Client: The target is UPF0235 protein B5V00_15990, from bacteria. How does the starting nanobody sit on it?

Target sequence: MPCLQSTADGVVLAILVQPRASRNQLVGMQGNELKVRLTSPPVEGAANKLCGRFFSKLFGIARGQVELIAGDKSRHKRLLLHGVSESDARRVLSEYLPSDS

Starting design: EVQLVESGGGLVQPGGSLRLSCAASGFSFSDDIWIGWVRRAPGKGEELVARILPSLGLTSYADSVKGRFTISADISKNTAYLQMNSLRVEDTAVYYCAKAKSPRASSPSYYDYWGQGTLVTVSS

The two are predicted to dock like this:
Amino acid sequence: MPCLQSTADGVVLAILVQPRASRNQLVGMQGNELKVRLTSPPVEGAANKLCGRFFSKLFGIARGQVELIAGDKSRHKRLLLHGVSESDARRVLSEYLPSDS
Amino acid sequence: EVQLVESGGGLVQPGGSLRLSCAASGFSFSDDIWIGWVRRAPGKGEELVARILPSLGLTSYADSVKGRFTISADISKNTAYLQMNSLRVEDTAVYYCAKAKSPRASSPSYYDYWGQGTLVTVSS
């Protein structure tokens, strides 16, 4: 998946955040990024906090294993998922994305 | 005290539908806690067929039920639901609602509080 890049420490996930949504939702691929809708207000840091919470629960890892490595003030963010392989991340994302509907 | 009370089981013909309910008390669906539906058929192990994290709207399904079952929750009622469509004889089992003890919550071993179960029988 183009949104995933293996590293020595885990996998980097490239996301495009749409804040102020009515519900949290993985939308799908948009270019090389995974688009995600989040309920966070457009207040500094709120989307970053919700990203950490959302993706830690999505991948079943501790909150501290999700590190924002780029895009602190941008909707285009890169998250390092510590201790997660690219193949495991692909498996998890496929479970939460729409299959054929 | 954590309690989970299932309802909605019964006898249904193949191709039919049932909706199971799970009323929870002793914890809140607004917390980051996974709720799962686990089924057990005679002579078989336990299968986690669906799970939901109501606070964040996350769901997942076993391949055996994907596209046929839908898990949902109503946080204000502290209740989870399993809509079961296109039922097959192989879906015959006792269905348990369960609360996870672990953020992984991907298999029945991660669930520590279980309801009494509700029987679903799919037979012609």

Consultant: The structures and outcomes here are all computed predictions, untested by experiment. Numbering is sequential along each chain, with no antibody scheme.

CDR2 supplies most of the contact. Binder L56 rests against target R53, F54 and K57, binder L58 against target F54, K57 and L58, and binder L53 against target K57. Binder D32, in CDR1, forms a salt bridge with target R53 and leans on K57. On another helical stretch, target Y96 and E95 hydrogen-bond to binder R51 and S60, respectively.

Client: Weaker or stronger: the binder with L to F at position 58?

Consultant: Weaker, by prediction. This CDR2 leucine fits against target F54, K57 and L58, whereas the phenylalanine variant has no reliable placement. Both side chains are hydrophobic, so shape probably matters here. The starting design remains the best design so far.

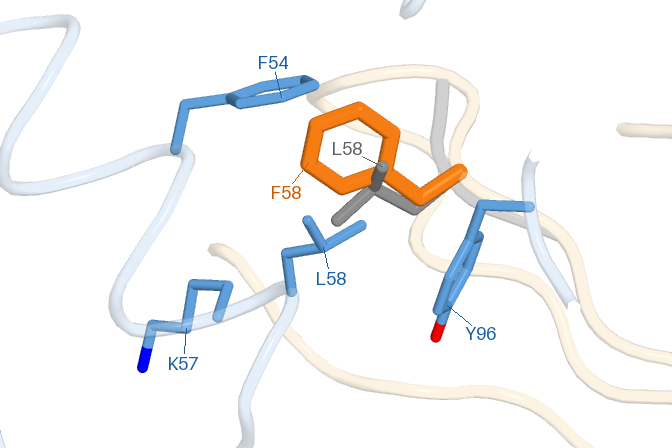
L to F at position 58 on the earlier pose, with the old side chain gray, the new one orange, and target F54, K57, L58 and Y96 blue. Throughout, dashed lines are the polar contacts of just the one model drawn; the text goes by what most predictions agree on, which may be fewer bonds.

Client: What do S to Q at position 55 and P to L at position 103 do to affinity?

Consultant: They reduce predicted affinity, and both are dropped. Binder S55 in CDR2 only grazes target N24 and R53, as P103 in CDR3 does target G60. Such light contacts don't explain the loss, and the variant's pose is uncertain.

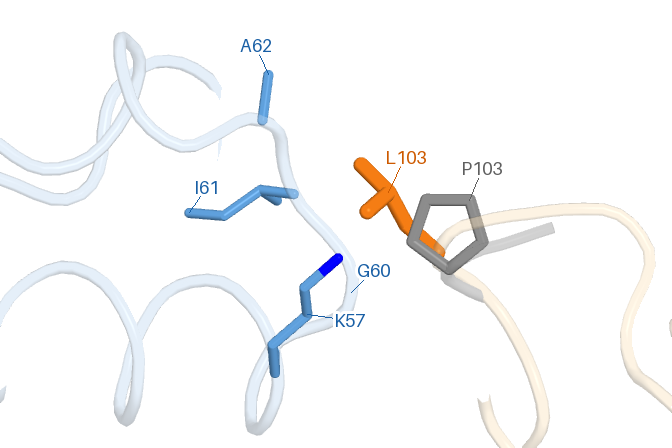
P to L at position 103, with target K57, G60, I61 and A62.

Client: Could W to Y at position 34 and L to E at position 56 cost the binder some grip?

Consultant: Yes, the modelled grip loosens, so neither stays. Binder W34 in CDR1 just brushes target K57 and Y96, while binder L56 lies against R53, F54 and K57. No dependable pose emerges. A carboxylate may be unwelcome beside target F54, but this step doesn't separate the swaps.

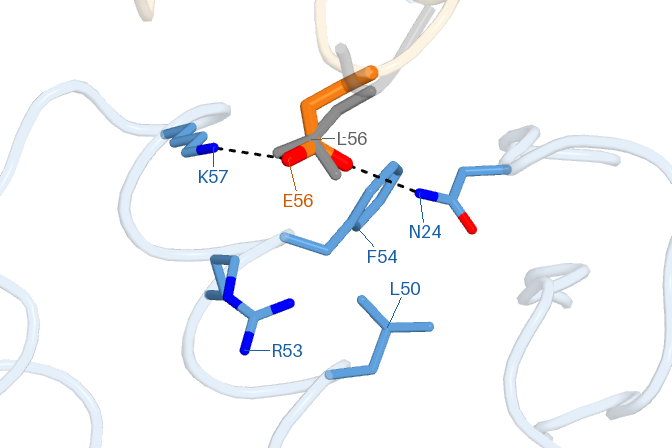
L to E at position 56, with target R53, F54 and K57.

Client: Do D to G at position 32 and T to R at position 59 make this a weaker binder?

Consultant: Yes, a weaker one is predicted, and the starting design stands. Glycine cannot replace the salt bridge from binder D32 to target R53, and arginine adds bulk where binder T59 in CDR2 skims target Y96. Either could matter, and the new arrangement is unresolved.

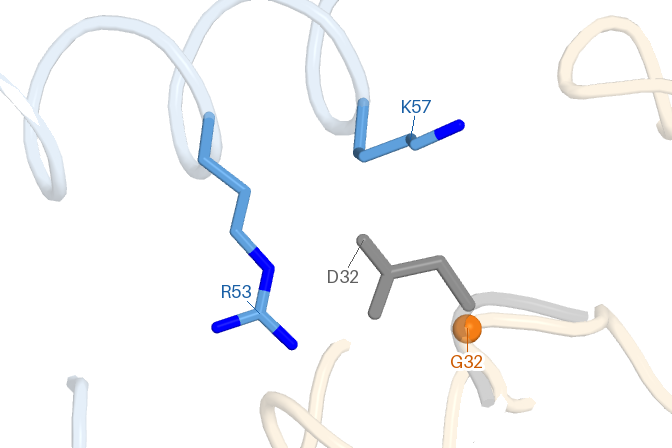
D to G at position 32 on the earlier pose, with target R53 and K57.

Client: Weaker or stronger with R to T at position 104?

Consultant: Neither, in the predictions. Both residues at this CDR3 position make only glancing contact with target G60, which suggests the positive charge contributes little. The swap isn't kept.

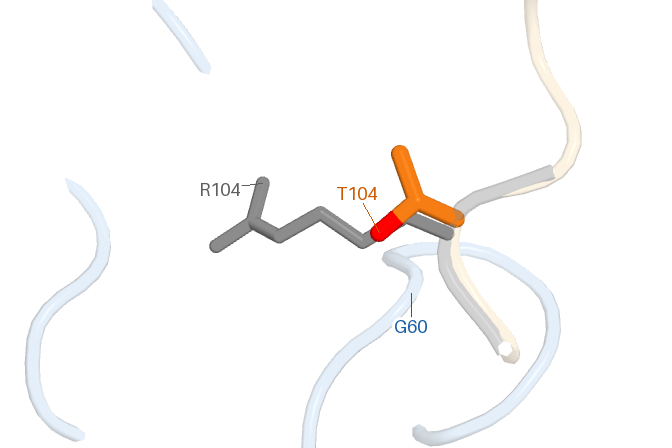
R to T at position 104, with target G60.

Client: What happens to affinity with G to D at position 57 and P to D at position 103?

Consultant: Predicted affinity rises, making this the best design so far. Binder G57 in CDR2 has no steady partner, but aspartate there rests on target N24 and hydrogen-bonds to its backbone. Binder D103 trades proline's faint touch on target G60 for packing and a salt bridge with target K57. Both acids plausibly suit this basic surface, though their shares are unknown.

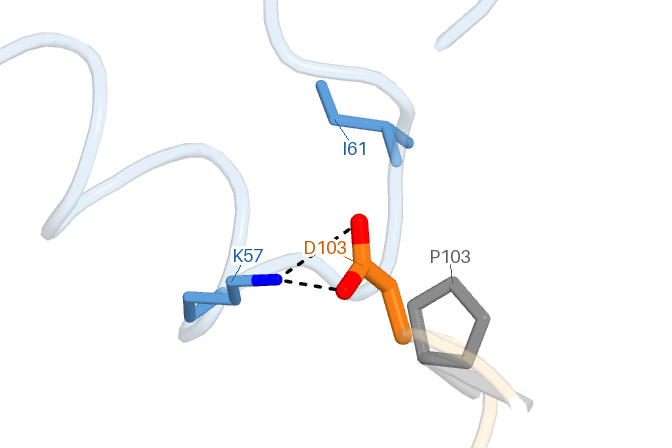
P to D at position 103, with target K57 and I61.

Client: Could S to G at position 102 and D to W at position 103 loosen the grip?

Consultant: No, the computed grip tightens, and both join the best design so far. Binder position 102 has no lasting contact either way. W103 gives up the salt bridge and spreads over target loop residues G60, I61 and A62. Covering that nonpolar patch may outweigh the losses, which include binder D32's packing on target K57 and binder L58's on target Y96. Glycine's flexibility could also help.

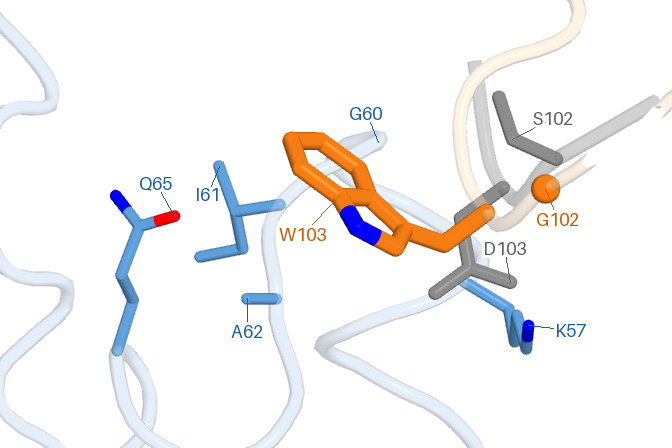
D to W at position 103 and S to G at position 102, with target K57, G60, I61 and A62.

Client: Is the binder weaker with L to H at position 56 and D to Y at position 57?

Consultant: Yes, far weaker by prediction, and both are discarded. Binder L56 sits on target R53, F54 and K57, while binder D57 meets target R23 and hydrogen-bonds to N24. The variant cannot be placed reliably. Histidine's polarity or tyrosine's bulk might disturb these neighboring contacts.

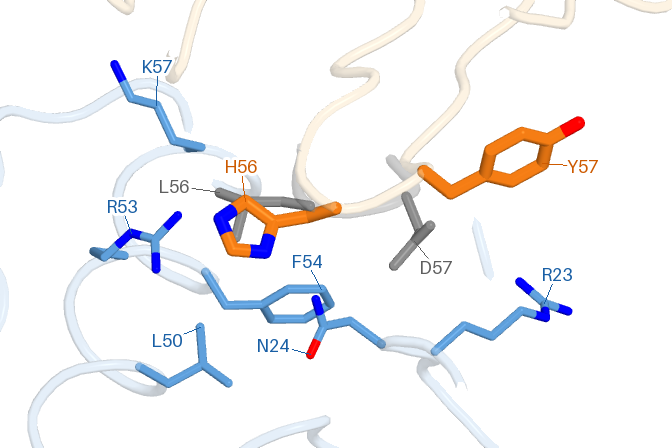
L to H at position 56 and D to Y at position 57 on the earlier pose, with target R23, N24, R53, F54 and K57.

Client: Weaker or stronger: R to S at position 51 together with L to S at position 53?

Consultant: Much weaker, as modelled, so neither carries forward. In CDR2, R51 by now only brushes target E95 and Y96, and L53 presses on target K57. Two small serines may leave the loop poorly supported, though there is no trustworthy pose to check.

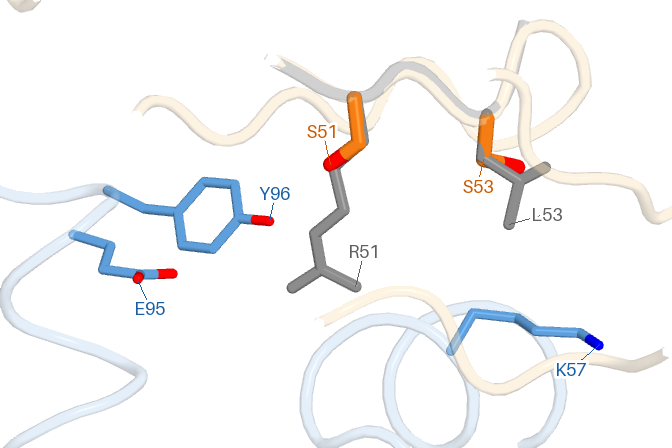
R to S at position 51 and L to S at position 53 on the earlier pose, with target K57, E95 and Y96.

Client: What does L to V at position 53 do to affinity?

Consultant: It greatly raises predicted affinity, and this becomes the best design so far. Valine rests against target K57 just as leucine does. Elsewhere, binder L58 regains target Y96, while binder D57 loses its packing and one hydrogen bond with target N24. The shorter, beta-branched side chain may let CDR2 settle better, but the contacts don't explain so large a gain.

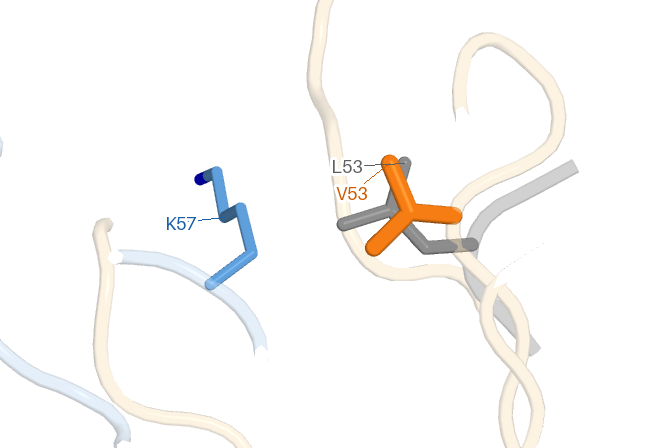
L to V at position 53, with target K57.

Client: Could Y to D at position 110 cost any grip?

Consultant: No, the expected grip stays as before. Neither residue at this CDR3 position keeps contact with the target, which probably explains the tolerance. Tyrosine stays.

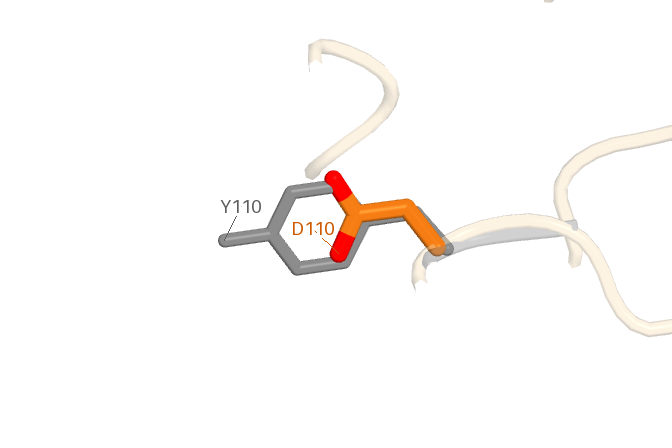
Y to D at position 110, with no target residue near enough to draw.

Client: Does W to L at position 103 make it a weaker binder?

Consultant: Not weaker, just about equivalent in the predictions. Leucine keeps target I61 and A62 but lets go of G60. Binder D32 gains packing on target K57, and binder W34 a hydrogen bond to that lysine's backbone. Meanwhile, binder D57 loses its hold on target R23 and N24, and binder L58 on target Y96. These changes may cancel out. The best design so far retains tryptophan.

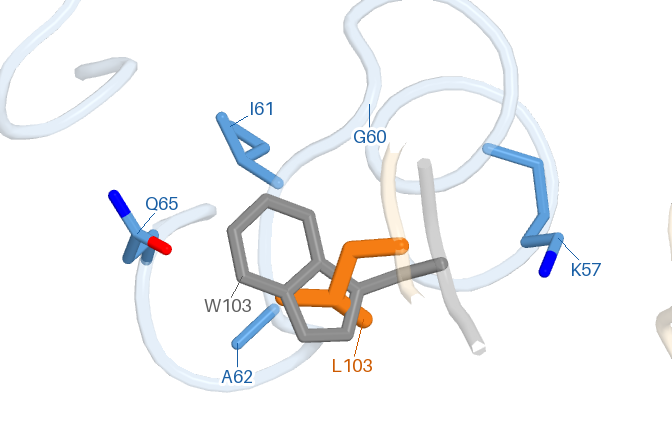
W to L at position 103, with target G60, I61 and A62.

Client: Weaker or stronger with L to N at position 56?

Consultant: Far weaker, by prediction, so leucine stays. Its side chain lies across target R53, F54 and K57, and its backbone hydrogen-bonds to target N24. Asparagine yields no convincing pose. It is similar in size but polar, suggesting that the target's aromatic ring and the carbon stems of its arginine and lysine need a hydrophobic partner.

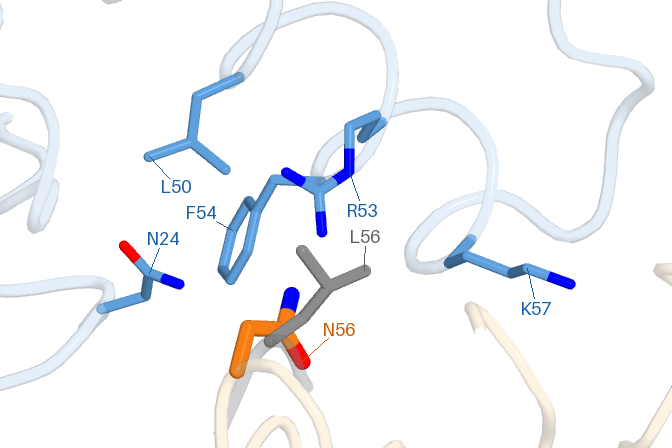
L to N at position 56 on the earlier pose, with target N24, R53, F54 and K57.

Client: How does affinity respond to L to I at position 56 and D to Q at position 57?

Consultant: Computed affinity falls sharply, and neither is kept. Isoleucine branches differently from the leucine that fits target F54. Glutamine removes the charge of binder D57, which lies against target R23 and bonds to the N24 backbone. With the pose uncertain, either shape or charge could be responsible.

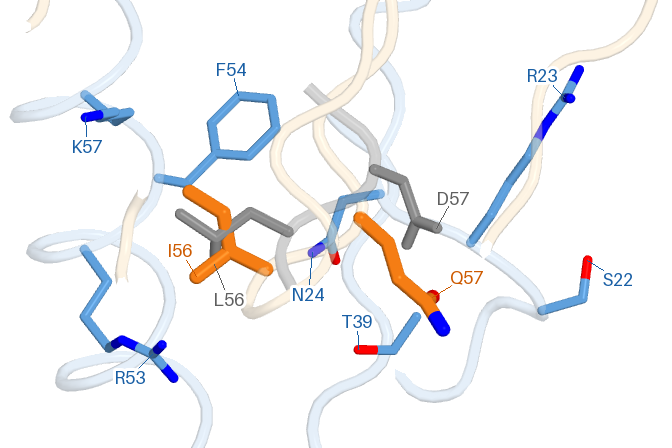
L to I at position 56 and D to Q at position 57, with target R23, N24, R53, F54 and K57.

Client: Could L to Y at position 58 and W to F at position 103 cost some grip?

Consultant: Yes, the predicted grip loosens greatly, and both are set aside. Binder L58 nestles among target F54, K57, L58 and Y96, and binder W103 covers target G60 through A62. The variant has no clear placement. The earlier phenylalanine at binder position 58 suggests that rings fit badly there, but this step cannot assign blame.

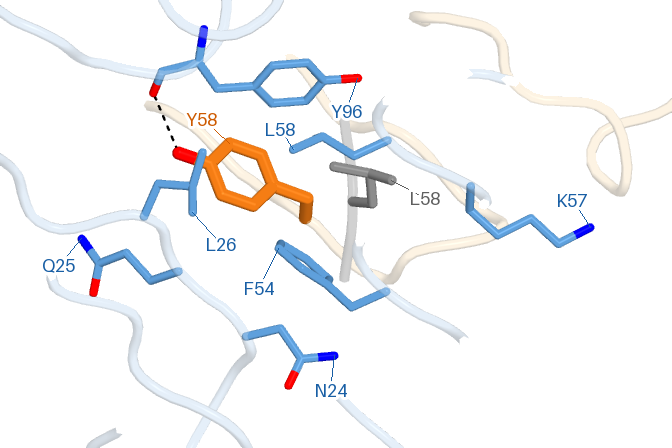
L to Y at position 58, with target F54, K57, L58 and Y96.

Client: Would V to Q at position 53 and S to W at position 55 weaken the binder?

Consultant: Yes, severely, as modelled, so neither is adopted. Glutamine puts a longer, polar group where valine meets target K57, and tryptophan adds bulk where serine skims target N24 and R53. Crowding is plausible, but no firm pose confirms it.

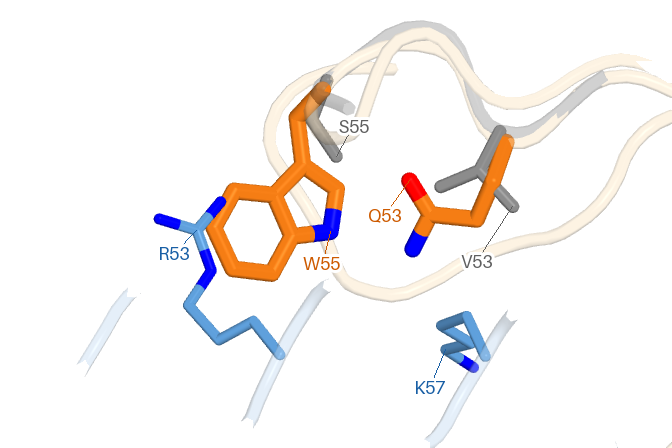
V to Q at position 53 and S to W at position 55 on the earlier pose, with target R53 and K57.

Client: Weaker or stronger: L to E at position 56 plus W to S at position 103?

Consultant: Much weaker is the prediction, and the best design so far is unchanged. Polar side chains replace the hydrophobic cover on two target patches, around F54 and around I61. Either loss could hurt, and where this variant would sit is unclear.

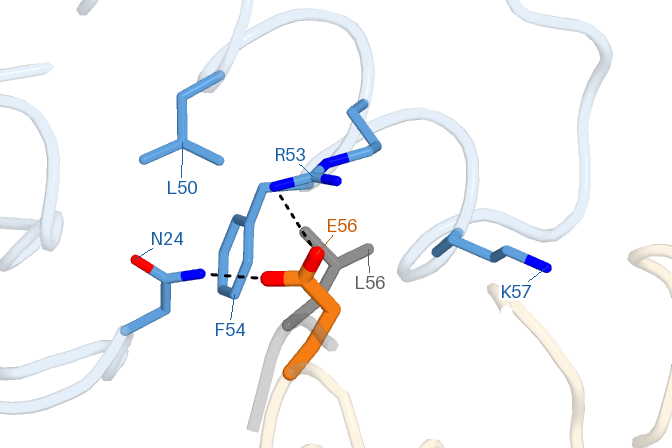
L to E at position 56, with target N24, R53, F54 and K57.

Client: What do D to Y at position 32 and R to L at position 104 do to affinity?

Consultant: They cut expected affinity steeply, and both are dropped. Binder D32 pairs with target R53 and hydrogen-bonds through its backbone to target K57, whereas binder R104 hardly reaches target G60. No credible pose results. Since position 104 tolerates threonine, the missing salt bridge is the likelier cause, though unproven.

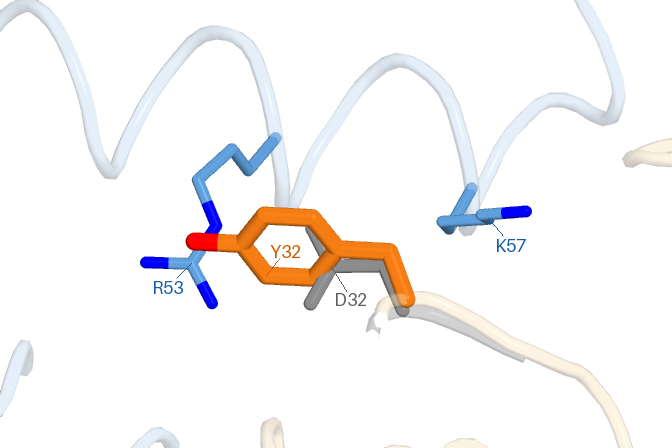
D to Y at position 32 on the earlier pose, with target R53 and K57.

Client: Could L to V at position 58 and G to S at position 102 loosen the grip?

Consultant: Yes, the modelled grip is far looser, so neither stays. The binder shifts, and valine merely grazes target Y96, where leucine engages target F54, K57, L58 and Y96. Binder D57 loses its bond to the target N24 backbone, and S102 lacks glycine's light touch on target K57. Valine may be too short here, although serine could contribute.

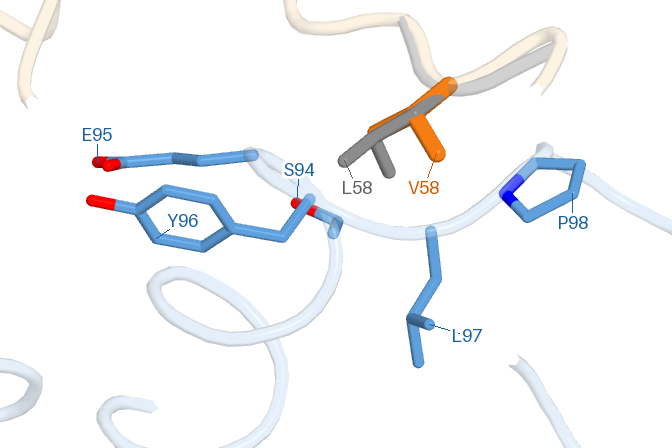
L to V at position 58, with the old binder laid onto the new pose beside target E95, Y96 and L97.

Client: Which design comes out best overall?

Consultant: The one combining L to V at position 53, G to D at position 57, S to G at position 102 and P to W at position 103. It is predicted to bind far better than the start, with a confidently modelled interface.

Final design: EVQLVESGGGLVQPGGSLRLSCAASGFSFSDDIWIGWVRRAPGKGEELVARIVPSLDLTSYADSVKGRFTISADISKNTAYLQMNSLRVEDTAVYYCAKAKGWRASSPSYYDYWGQGTLVTVSS

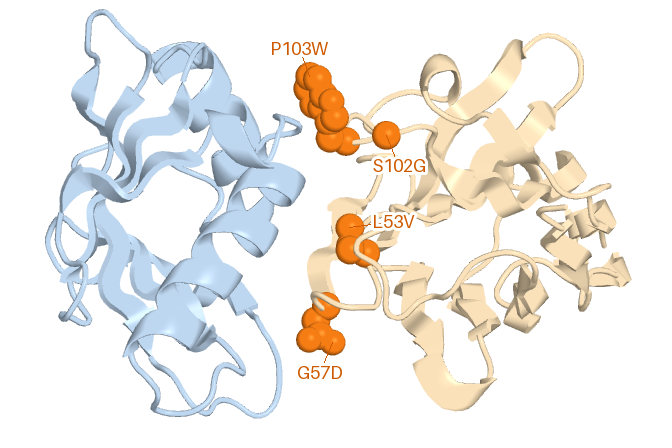
The whole final complex, with the target pale blue, the binder pale orange and side chains that differ from the start as orange spheres.

Client: What does this target want from a binder?

Consultant: The predictions favor closely fitted aliphatic side chains around target F54 and K57: leucine at binder positions 56 and 58, and valine at 53. They also favor a sizeable hydrophobic residue at binder position 103 against target I61 and A62, with tryptophan and leucine about equal when glycine precedes them.

Around that core, the favored design places binder D32 by target R53 and binder D57 by target R23 and N24, though no step isolates either acid. Hydrogen bonds from binder S60 and the backbones of T59 and Y61 hold target E95 and Y96. Binder positions 104 and 110 look more forgiving.

The predictions argue against a polar residue at binder position 56 or an aromatic ring at 58. Less certainly, because the swaps come in pairs, they discourage shortening 58, making 53 polar, enlarging 55 or removing either aspartate.